# Refining a nanobody against an IS110 family transposase

The target is an IS110 family transposase from Actinomycetes, and the sequence used here may represent just one domain of the protein. The binder is a nanobody, a single antibody domain with three binding loops, CDR1 to CDR3. Residues are numbered sequentially along each chain, without an antibody numbering scheme.

Target sequence: MGQVIIGMDPHKRSATIEIINDREKIFAQGRFDTDHAGYQTMLKLGRQHKDRIWAVEGCIGIGKHIAQRLVADGEIVVDVPAKLSARARVFDTGQGRKTDPVDAHHVAVAALCSKGCGRLPSTM

Starting nanobody: QVQLQESGGGLVQSGGSLRLSCAASRNISDFNQMGWYRQAPGNQRELVASILSRGGPYYVDSVKGRFTISRDIAENTVYLQMNSLNPEDTAVYYCKGVIVRGLTVSEYWGKGTQVTVSS

A model of the two together, with the target as the first chain:
């Protein structure tokens, strides 16, 4: 039974997700509209993995409504502050500039390493 | 070793108010999610309200505008303010806390507090 993190980088009318395990193997990735159908598609993709956690960037901001939907559907959601995923992006790429597919990956990595995995700086 | 203890339930007339409290044995800022569930006899336990550590609250439609979930970090307590109660709100109310560390998920439940709304 593989445990996964589903990194989500939400935007105004869409979200990019990436599903990884603790070794950063990518099981799925994609960009979806956040209408009813797009949300249901993302939910179905995540639910292919029994042991899963949704890591949503900006649950007090841009990610608020999609995080609330996920919680309402019984999903486990963790907030990833933008500065934490930005540090993961800089560590991985050497650049601070945000791009959609890589951003979902860095959201997932930030959540995976939130308690001392050694990939992110300890001074958060 | 994490303990959640609900209090504040009781008997109230229809239209009345109650405030439930959920006291935690550890810092509530450690929980990624906290929430209230309820179970009436013969029914499954259902979500009522939930709050993320860094996110806004969520409410099921049947309680929106009537119930408010909140946290008091200094008191290590999560509250459910219940206004305009009706008999359909009668249930045992449970506090739930979720701690996530990397991929490890730990869920904790209180023992419940009875809320009874008379007509």
């Amino acid at each position: 039974m593989g445990q996964v993190i589903i990194g989500m980088d939400p935007h105004k009318r869409s979200a990019t997700i990436e599903i990884i395990n603790d070794r950063e193997k990518i099981f799925a990735q994609g960009r979806f509209d956040t209408d009813h159908a797009g949300y249901q598609t993302m939910l179905k993709l995540g639910r292919q993995h029994k042991d899963r956690i949704w890591a949503v960037e900006g649950c007090i901001g841009i990610g608020k409504h999609i995080a609330q939907r996920l919680v309402a559907d019984g999903e486990i959601v963790v907030d990833v502050p933008a500065k934490l995923s930005a540090r993961a992006r800089v560590f991985d790429t050497g650049q601070g500039r945000k791009t959609d597919p890589v951003d979902a990956h860095h959201v997932a990595v930030a959540a995976l390493c939130s308690k001392g995995c050694g990939r992110l700086p300890s001074t958060m | 070793q994490v303990q959640l203890q609900e209090s504040g339930g009781g008997l109230v007339q229809s239209g009345g108010s109650l405030r439930l409290s959920c006291a935690a044995s550890r810092n509530i800022s450690d929980f990624n999610q906290m929430g209230w569930y309820r179970q009436a006899p013969g029914n499954q336990r259902e979500l009522v309200a939930s709050i993320l550590s860094r996110g806004g609250p969520y409410y099921v439609d049947s309680v929106k505008g009537r119930f408010t979930i909140s946290r008091d970090i200094a008191e290590n307590t999560v509250y459910l303010q219940m206004n305009s109660l009706n008999p359909e709100d009668t249930a045992v109310y449970y506090c739930k806390g979720v701690i996530v560390r990397g991929l490890t998920v730990s869920e904790y439940w209180g023992k419940g507090t009875q809320v009874t709304v008379s007509s």

The site combines a helical face (target Q68, V71 and A72), largely hydrophobic strands (I5, I53 and I76 through V78) and neighboring loops. At the outset, the nanobody's CDR2 lies against the helix and forms a salt bridge to target D79. CDR1 meets target V77 and V78, while CDR3 stretches from target I76 to the N-terminal residues and K115.

All structures and binding effects described here are computed, and none has been measured. Each variant is made by mutating the current lead, the best nanobody so far, and is compared with it.

## 1. E107Y

E107Y is predicted to diminish binding. In the starting nanobody, this CDR3 glutamate only grazes target I76. A tyrosine might seem a better partner for a hydrophobic side chain, but the variant cannot be placed on the target with confidence, so there are no reliable contacts to explain the loss. The starting design remains the current lead.

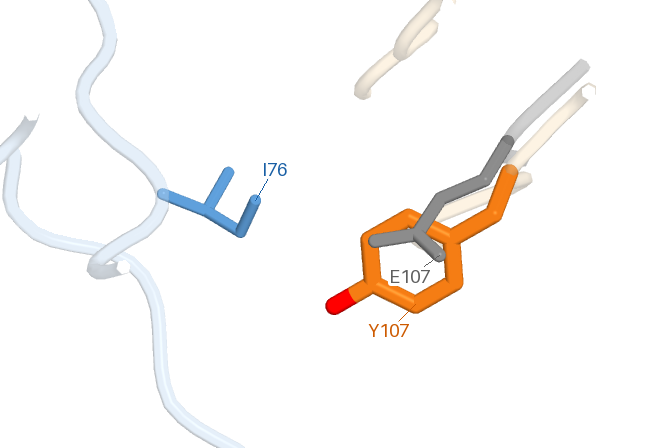
E107Y beside target I76, with the old side chain in gray, the new one in orange and target residues in blue. Throughout, dashed lines are the polar contacts of just the one model drawn; the text follows the consensus of the predictions, so the two can differ.

## 2. L52A/E107R

With L52A/E107R, predicted affinity decreases sharply. L52 in CDR2 rests against target C59, V71 and V77, a nonpolar patch that alanine is probably too short to cover. E107R reverses the charge beside target I76. The variant has no dependable binding pose, and either mutation could be responsible, particularly since changing E107 alone was already unfavorable. Neither is kept.

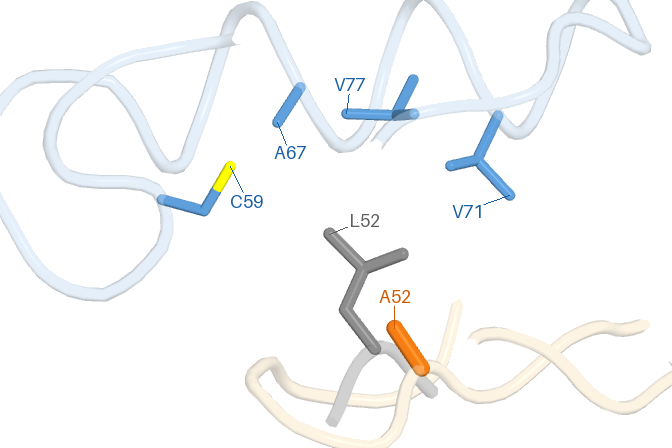
L52A with target C59, A67, V71 and V77.

## 3. S50G

S50G leaves predicted binding about the same. The CDR2 serine makes only marginal contact with target V71, and glycine makes no consistent contact at all. Nearby, nanobody L47 gains packing against target A72, and nanobody Y58 against V71. The serine side chain appears to contribute little, but removing it offers no advantage, so it stays.

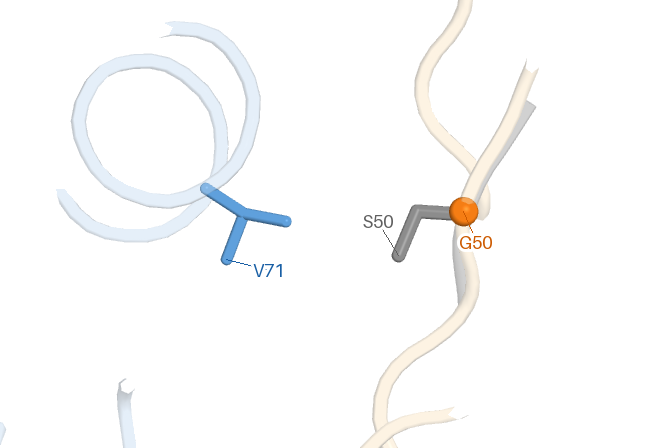
S50G near target V71.

## 4. G55L/L103H

G55L/L103H is expected to hurt considerably. G55 in CDR2 lies at the fringe of target C59 and I60. L103 in CDR3 is much more involved, packing against target Q3, V4, I5, D22 and L112 and hydrogen-bonding to Q3 through its backbone.

No confident pose emerges for the variant. Leucine may crowd the CDR2 loop, or the more polar histidine may suit the partly hydrophobic surface poorly. The pair cannot distinguish these explanations and is discarded.

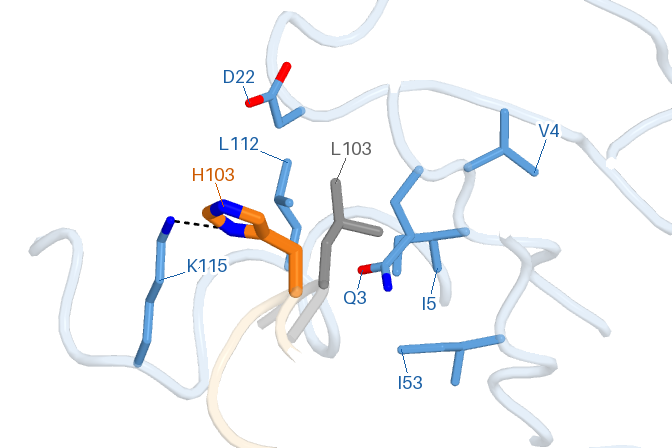
L103H with target Q3, V4, I5, D22, I53, L112 and K115.

## 5. G55R

Predicted binding is far weaker with G55R. Again the light contact with target C59 and I60 gives way to an uncertain pose, this time through a single mutation. Glycine takes up little room and can adopt backbone angles that other residues find costly. Either property could matter here, and the current lead retains G55.

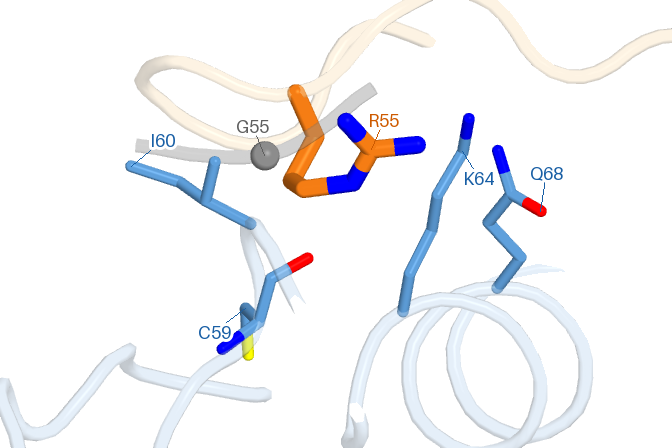
G55R with target C59, I60, K64 and Q68.

## 6. R101T/L103V

R101T/L103V is predicted to boost binding. In CDR3, R101 packs against target K115, whereas threonine only brushes it. V103 keeps the packing on target Q3, I5 and D22 but gives up V4, L112 and the backbone hydrogen bond to Q3. Elsewhere, the framework residue L47 takes over contact with target V71 from nanobody L52.

The thinner set of CDR3 contacts does not itself explain the gain. Removing arginine may relieve repulsion from the lysine, and the two β-branched residues may steady the loop, but neither mutation can be credited alone. This variant becomes the current lead.

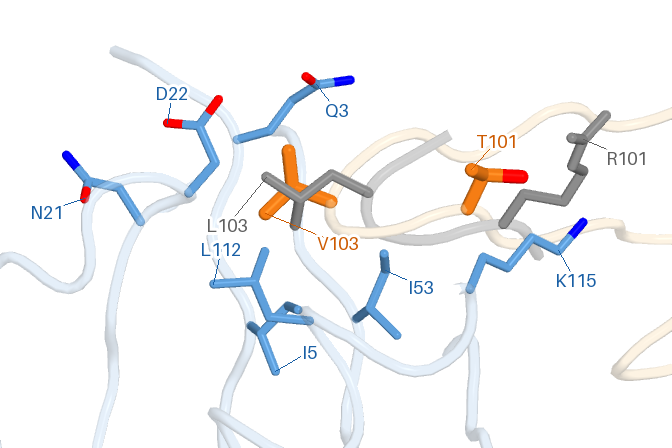
R101T/L103V with target Q3, I5, N21, D22, I53, L112 and K115.

## 7. T104R

T104R is expected to make little difference to affinity. Threonine and arginine both skim target Q3 and I53. That such a large change in size and charge is tolerated suggests that this CDR3 side chain points mostly into solvent. T104 is retained.

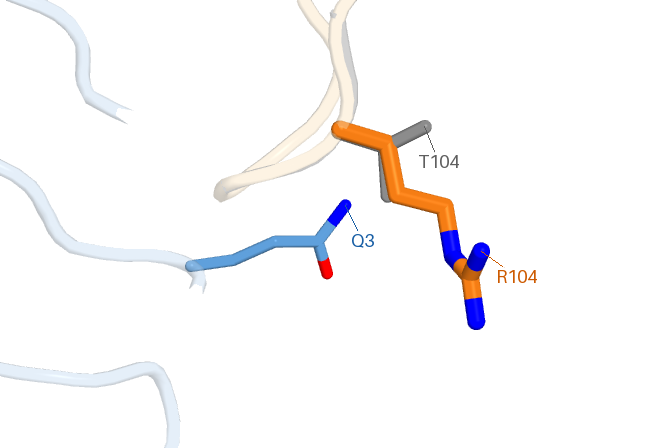
T104R near target Q3.

## 8. P57K

Predicted affinity increases with P57K. The CDR2 proline had a backbone hydrogen bond to target Q68 in the starting design but scarcely reaches that residue in the current lead. With lysine, the bond returns. Nanobody V100 also gains a backbone hydrogen bond to target K115, while nanobody V98 loses its packing on target I76.

Because the new bonds involve the backbone, the benefit may come from lifting proline's conformational restriction more than from adding a charge. P57K is carried forward.

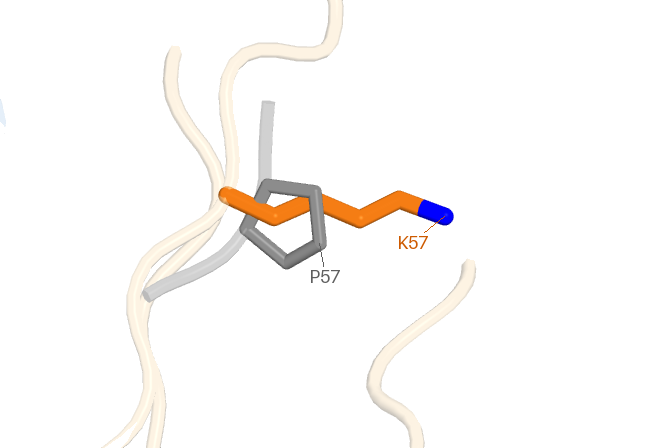
P57K, with no target residue close enough to be drawn.

## 9. V100I

V100I is expected to reduce affinity greatly. V100 in CDR3 sits on target I53 and V78. Isoleucine keeps both contacts and extends to target I76, but the backbone hydrogen bond to K115 disappears, and nanobody N32 no longer packs on V78. The extra carbon may displace a closely fitted loop and its CDR1 neighbor. Added hydrophobic contact can cost more than it brings, and valine stays.

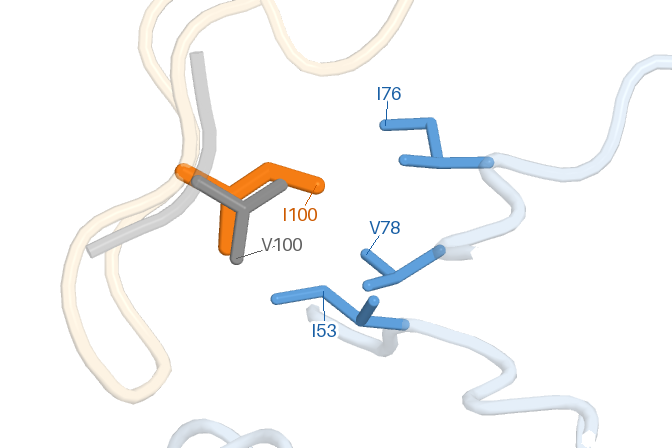
V100I with target I53, I76 and V78.

## 10. G56L

G56L is expected to enhance affinity. The CDR2 glycine hardly touches target I60, while leucine reaches target C59 and the helix residues K64, A67 and Q68. It probably fills unused space between loop and helix, where even lysine and glutamine offer nonpolar carbons to pack against. Adjacent glycines can thus play quite different roles. The variant becomes the current lead.

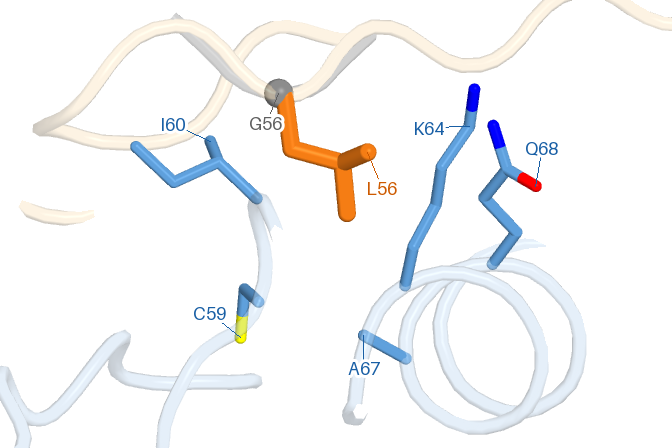
G56L with target C59, I60, K64, A67 and Q68.

## 11. G55T

G55T is predicted to diminish binding. Threonine has no more than the glancing contact with target I60 that glycine had. Meanwhile, the neighboring nanobody residue R54 loses its packing on target I60 and D79, along with its salt bridge to D79. Taken with the leucine and arginine variants, this suggests that glycine permits a loop shape that positions R54. G55 is kept.

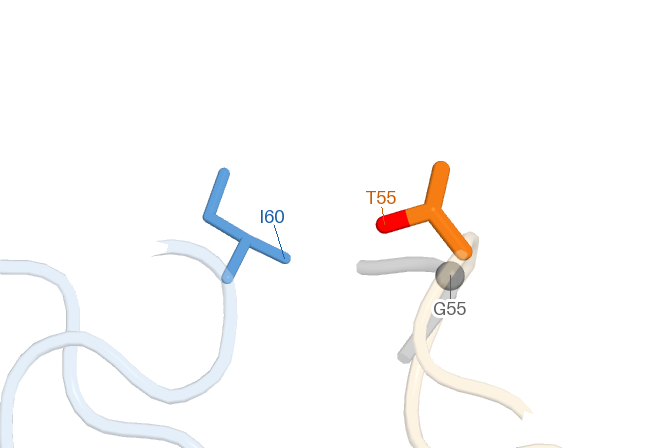
G55T beside target I60.

## 12. N32L

With N32L, predicted binding is much weaker. Asparagine and leucine at this CDR1 position both pack on target V78. Nanobody D30 gains a salt bridge to target K115 and nanobody V98 regains target I76, while T101, which packs on K115 in the current lead, loses that contact.

These changes do not account for so large a drop. The asparagine amide may help organize the nanobody's own loops, though that is conjecture. The mutation is dropped.

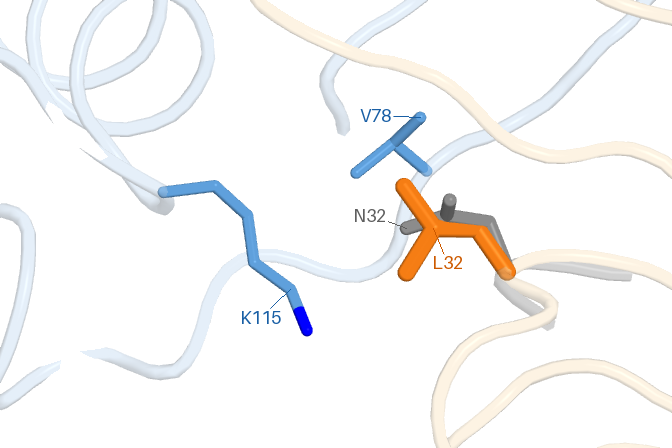
N32L with target V78 and K115.

## 13. Y58F/G102A

Y58F/G102A is expected to hurt substantially. Y58 in CDR2 covers target Q68, V71 and A72. Phenylalanine, lacking the hydroxyl, holds V71 and A72 but loses Q68.

In CDR3, G102 lightly touches target I5, I53, A111 and L112. Alanine packs on L112, and the backbones of nanobody residues 101, 102 and 105 gain hydrogen bonds to target Q3. However, nanobody V103 leaves target Q3 and I5, and V105 leaves target I53. The loop seems to trade packing for polar contacts, but either mutation could cause the loss. Both are set aside.

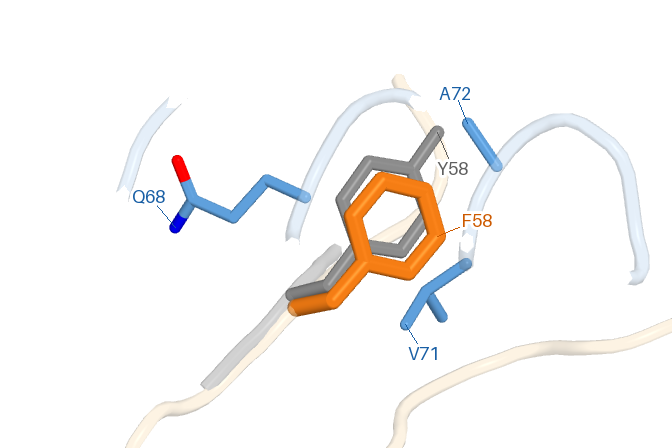
Y58F with target Q68, V71 and A72.

## 14. Y58R

Predicted affinity decreases with Y58R. Arginine packs on the same target residues as tyrosine, Q68, V71 and A72, and the only contact lost is between nanobody T101 and target K115. The contacts therefore explain little. A flat, rigid ring may cover this mostly nonpolar helical face better than a flexible, charged chain. Y58 remains.

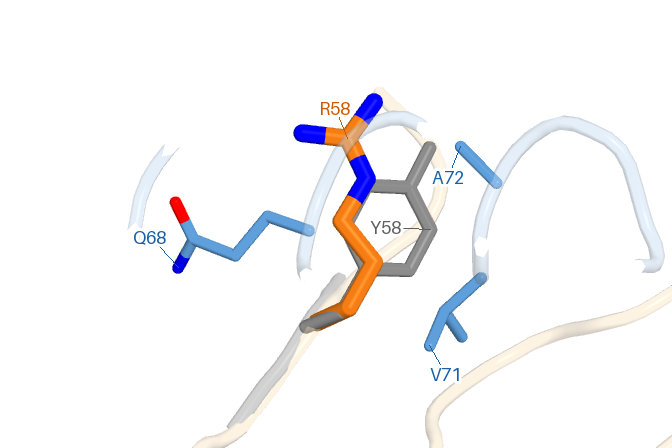
Y58R with target Q68, V71 and A72.

## 15. R54K/Y58D

R54K/Y58D is predicted to diminish binding severely. Lysine preserves the salt bridge to target D79 and the packing on I60, but lacks arginine's packing on D79 and P81. The short, charged aspartate at position 58 loses target V71 and only grazes Q68 and A72. Nanobody L52 shifts from target C59 and V77 to V71, and L47 picks up target A72.

The blame cannot be divided between the mutations, but keeping the salt bridge is evidently not enough. The current lead is unchanged.

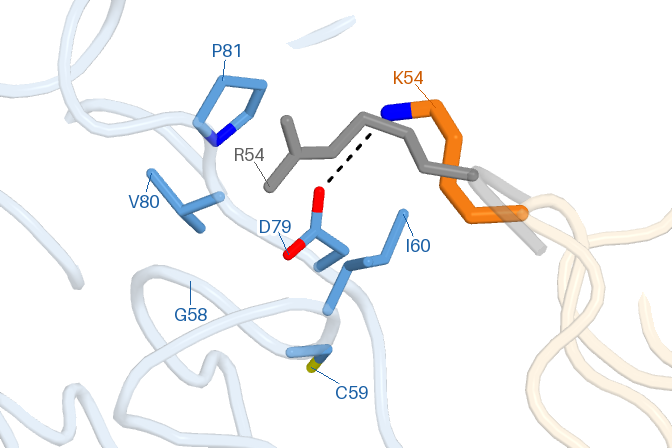
R54K with target G58, C59, I60, D79, V80 and P81.

## 16. V105M

Predicted affinity is essentially unchanged by V105M. Methionine packs on target I53 and I76 just as the CDR3 valine does. Nanobody N32 gains a hydrogen bond to target K115 and V98 regains target I76, while T101 loses K115. Unlike position 100, this position seems to have room for a longer nonpolar chain. With no clear gain, valine is retained.

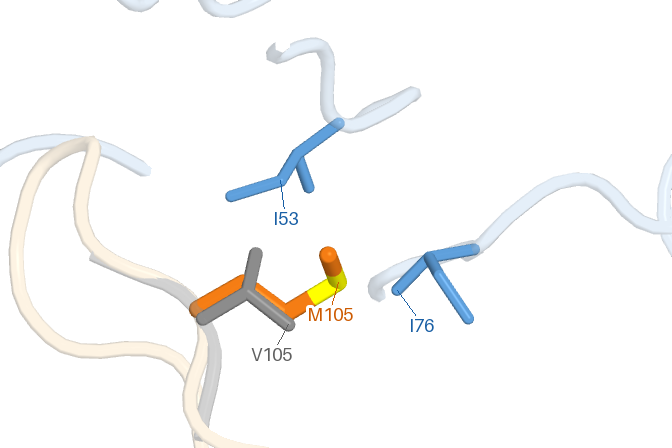
V105M with target I53 and I76.

## 17. R54M/V100I

R54M/V100I is expected to reduce affinity. Methionine maintains the packing on target I60, D79 and P81 but cannot form a salt bridge. Instead, its backbone and nanobody S53 each hydrogen-bond to D79, while nanobody L52 loses target C59. I100 stays on target I53 and V78 and again lacks the backbone bond to K115.

Since V100I alone was strongly unfavorable in an earlier lead, this result does not establish that losing the salt bridge is harmful. Neither mutation is adopted.

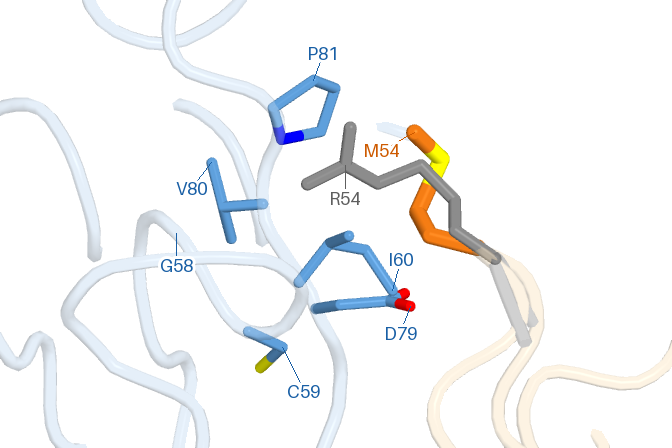
R54M with target G58, C59, I60, D79, V80 and P81.

## The resulting design

The best design is the variant from step 10, which carries G56L/P57K/R101T/L103V. Its predicted binding is far stronger than that of the starting nanobody, and its interface is modelled with confidence.

Final nanobody: QVQLQESGGGLVQSGGSLRLSCAASRNISDFNQMGWYRQAPGNQRELVASILSRGLKYYVDSVKGRFTISRDIAENTVYLQMNSLNPEDTAVYYCKGVIVTGVTVSEYWGKGTQVTVSS

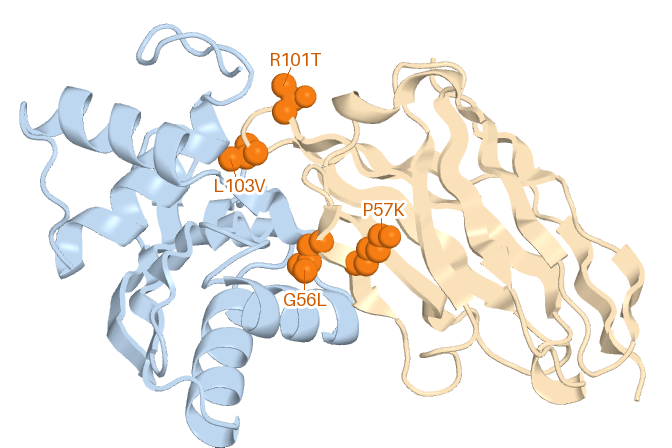
The final complex, with the target in pale blue, the nanobody in pale orange and the side chains that differ from the start as orange spheres.

## What this target wants from a binder

On the CDR2 side, the predictions favor broad packing against the target's helix and adjoining loop. Leucine at nanobody position 56 reaches target C59, K64, A67 and Q68, and tyrosine at 58 covers Q68, V71 and A72. L47 and L52 supply nonpolar contact with target V71, C59 and V77. Lysine is preferred to proline at 57, perhaps for its backbone freedom. Arginine at 54 combines packing with a salt bridge to target D79, although its replacements were tested only alongside other mutations.

On the target's strands, the predictions favor compact side chains. Nanobody V100 fits target I53 and V78, and V105, or equally methionine, covers I53 and I76. T101 and V103 are favored as a pair, facing target K115 and the Q3, I5 and D22 patch. In CDR1, N32 rests on target V78, and Q33, which was never varied, hydrogen-bonds to the backbone of V77.

The predictions argue against replacing nanobody G55, enlarging V100 to isoleucine, putting leucine at 32 or a charged residue at 58, and exchanging E107 for tyrosine. Positions 50 and 104 tolerate the changes tried. Added bulk is expected to help where it fills open space, as at 56, and to hurt where it disturbs neighbors already in contact with the target.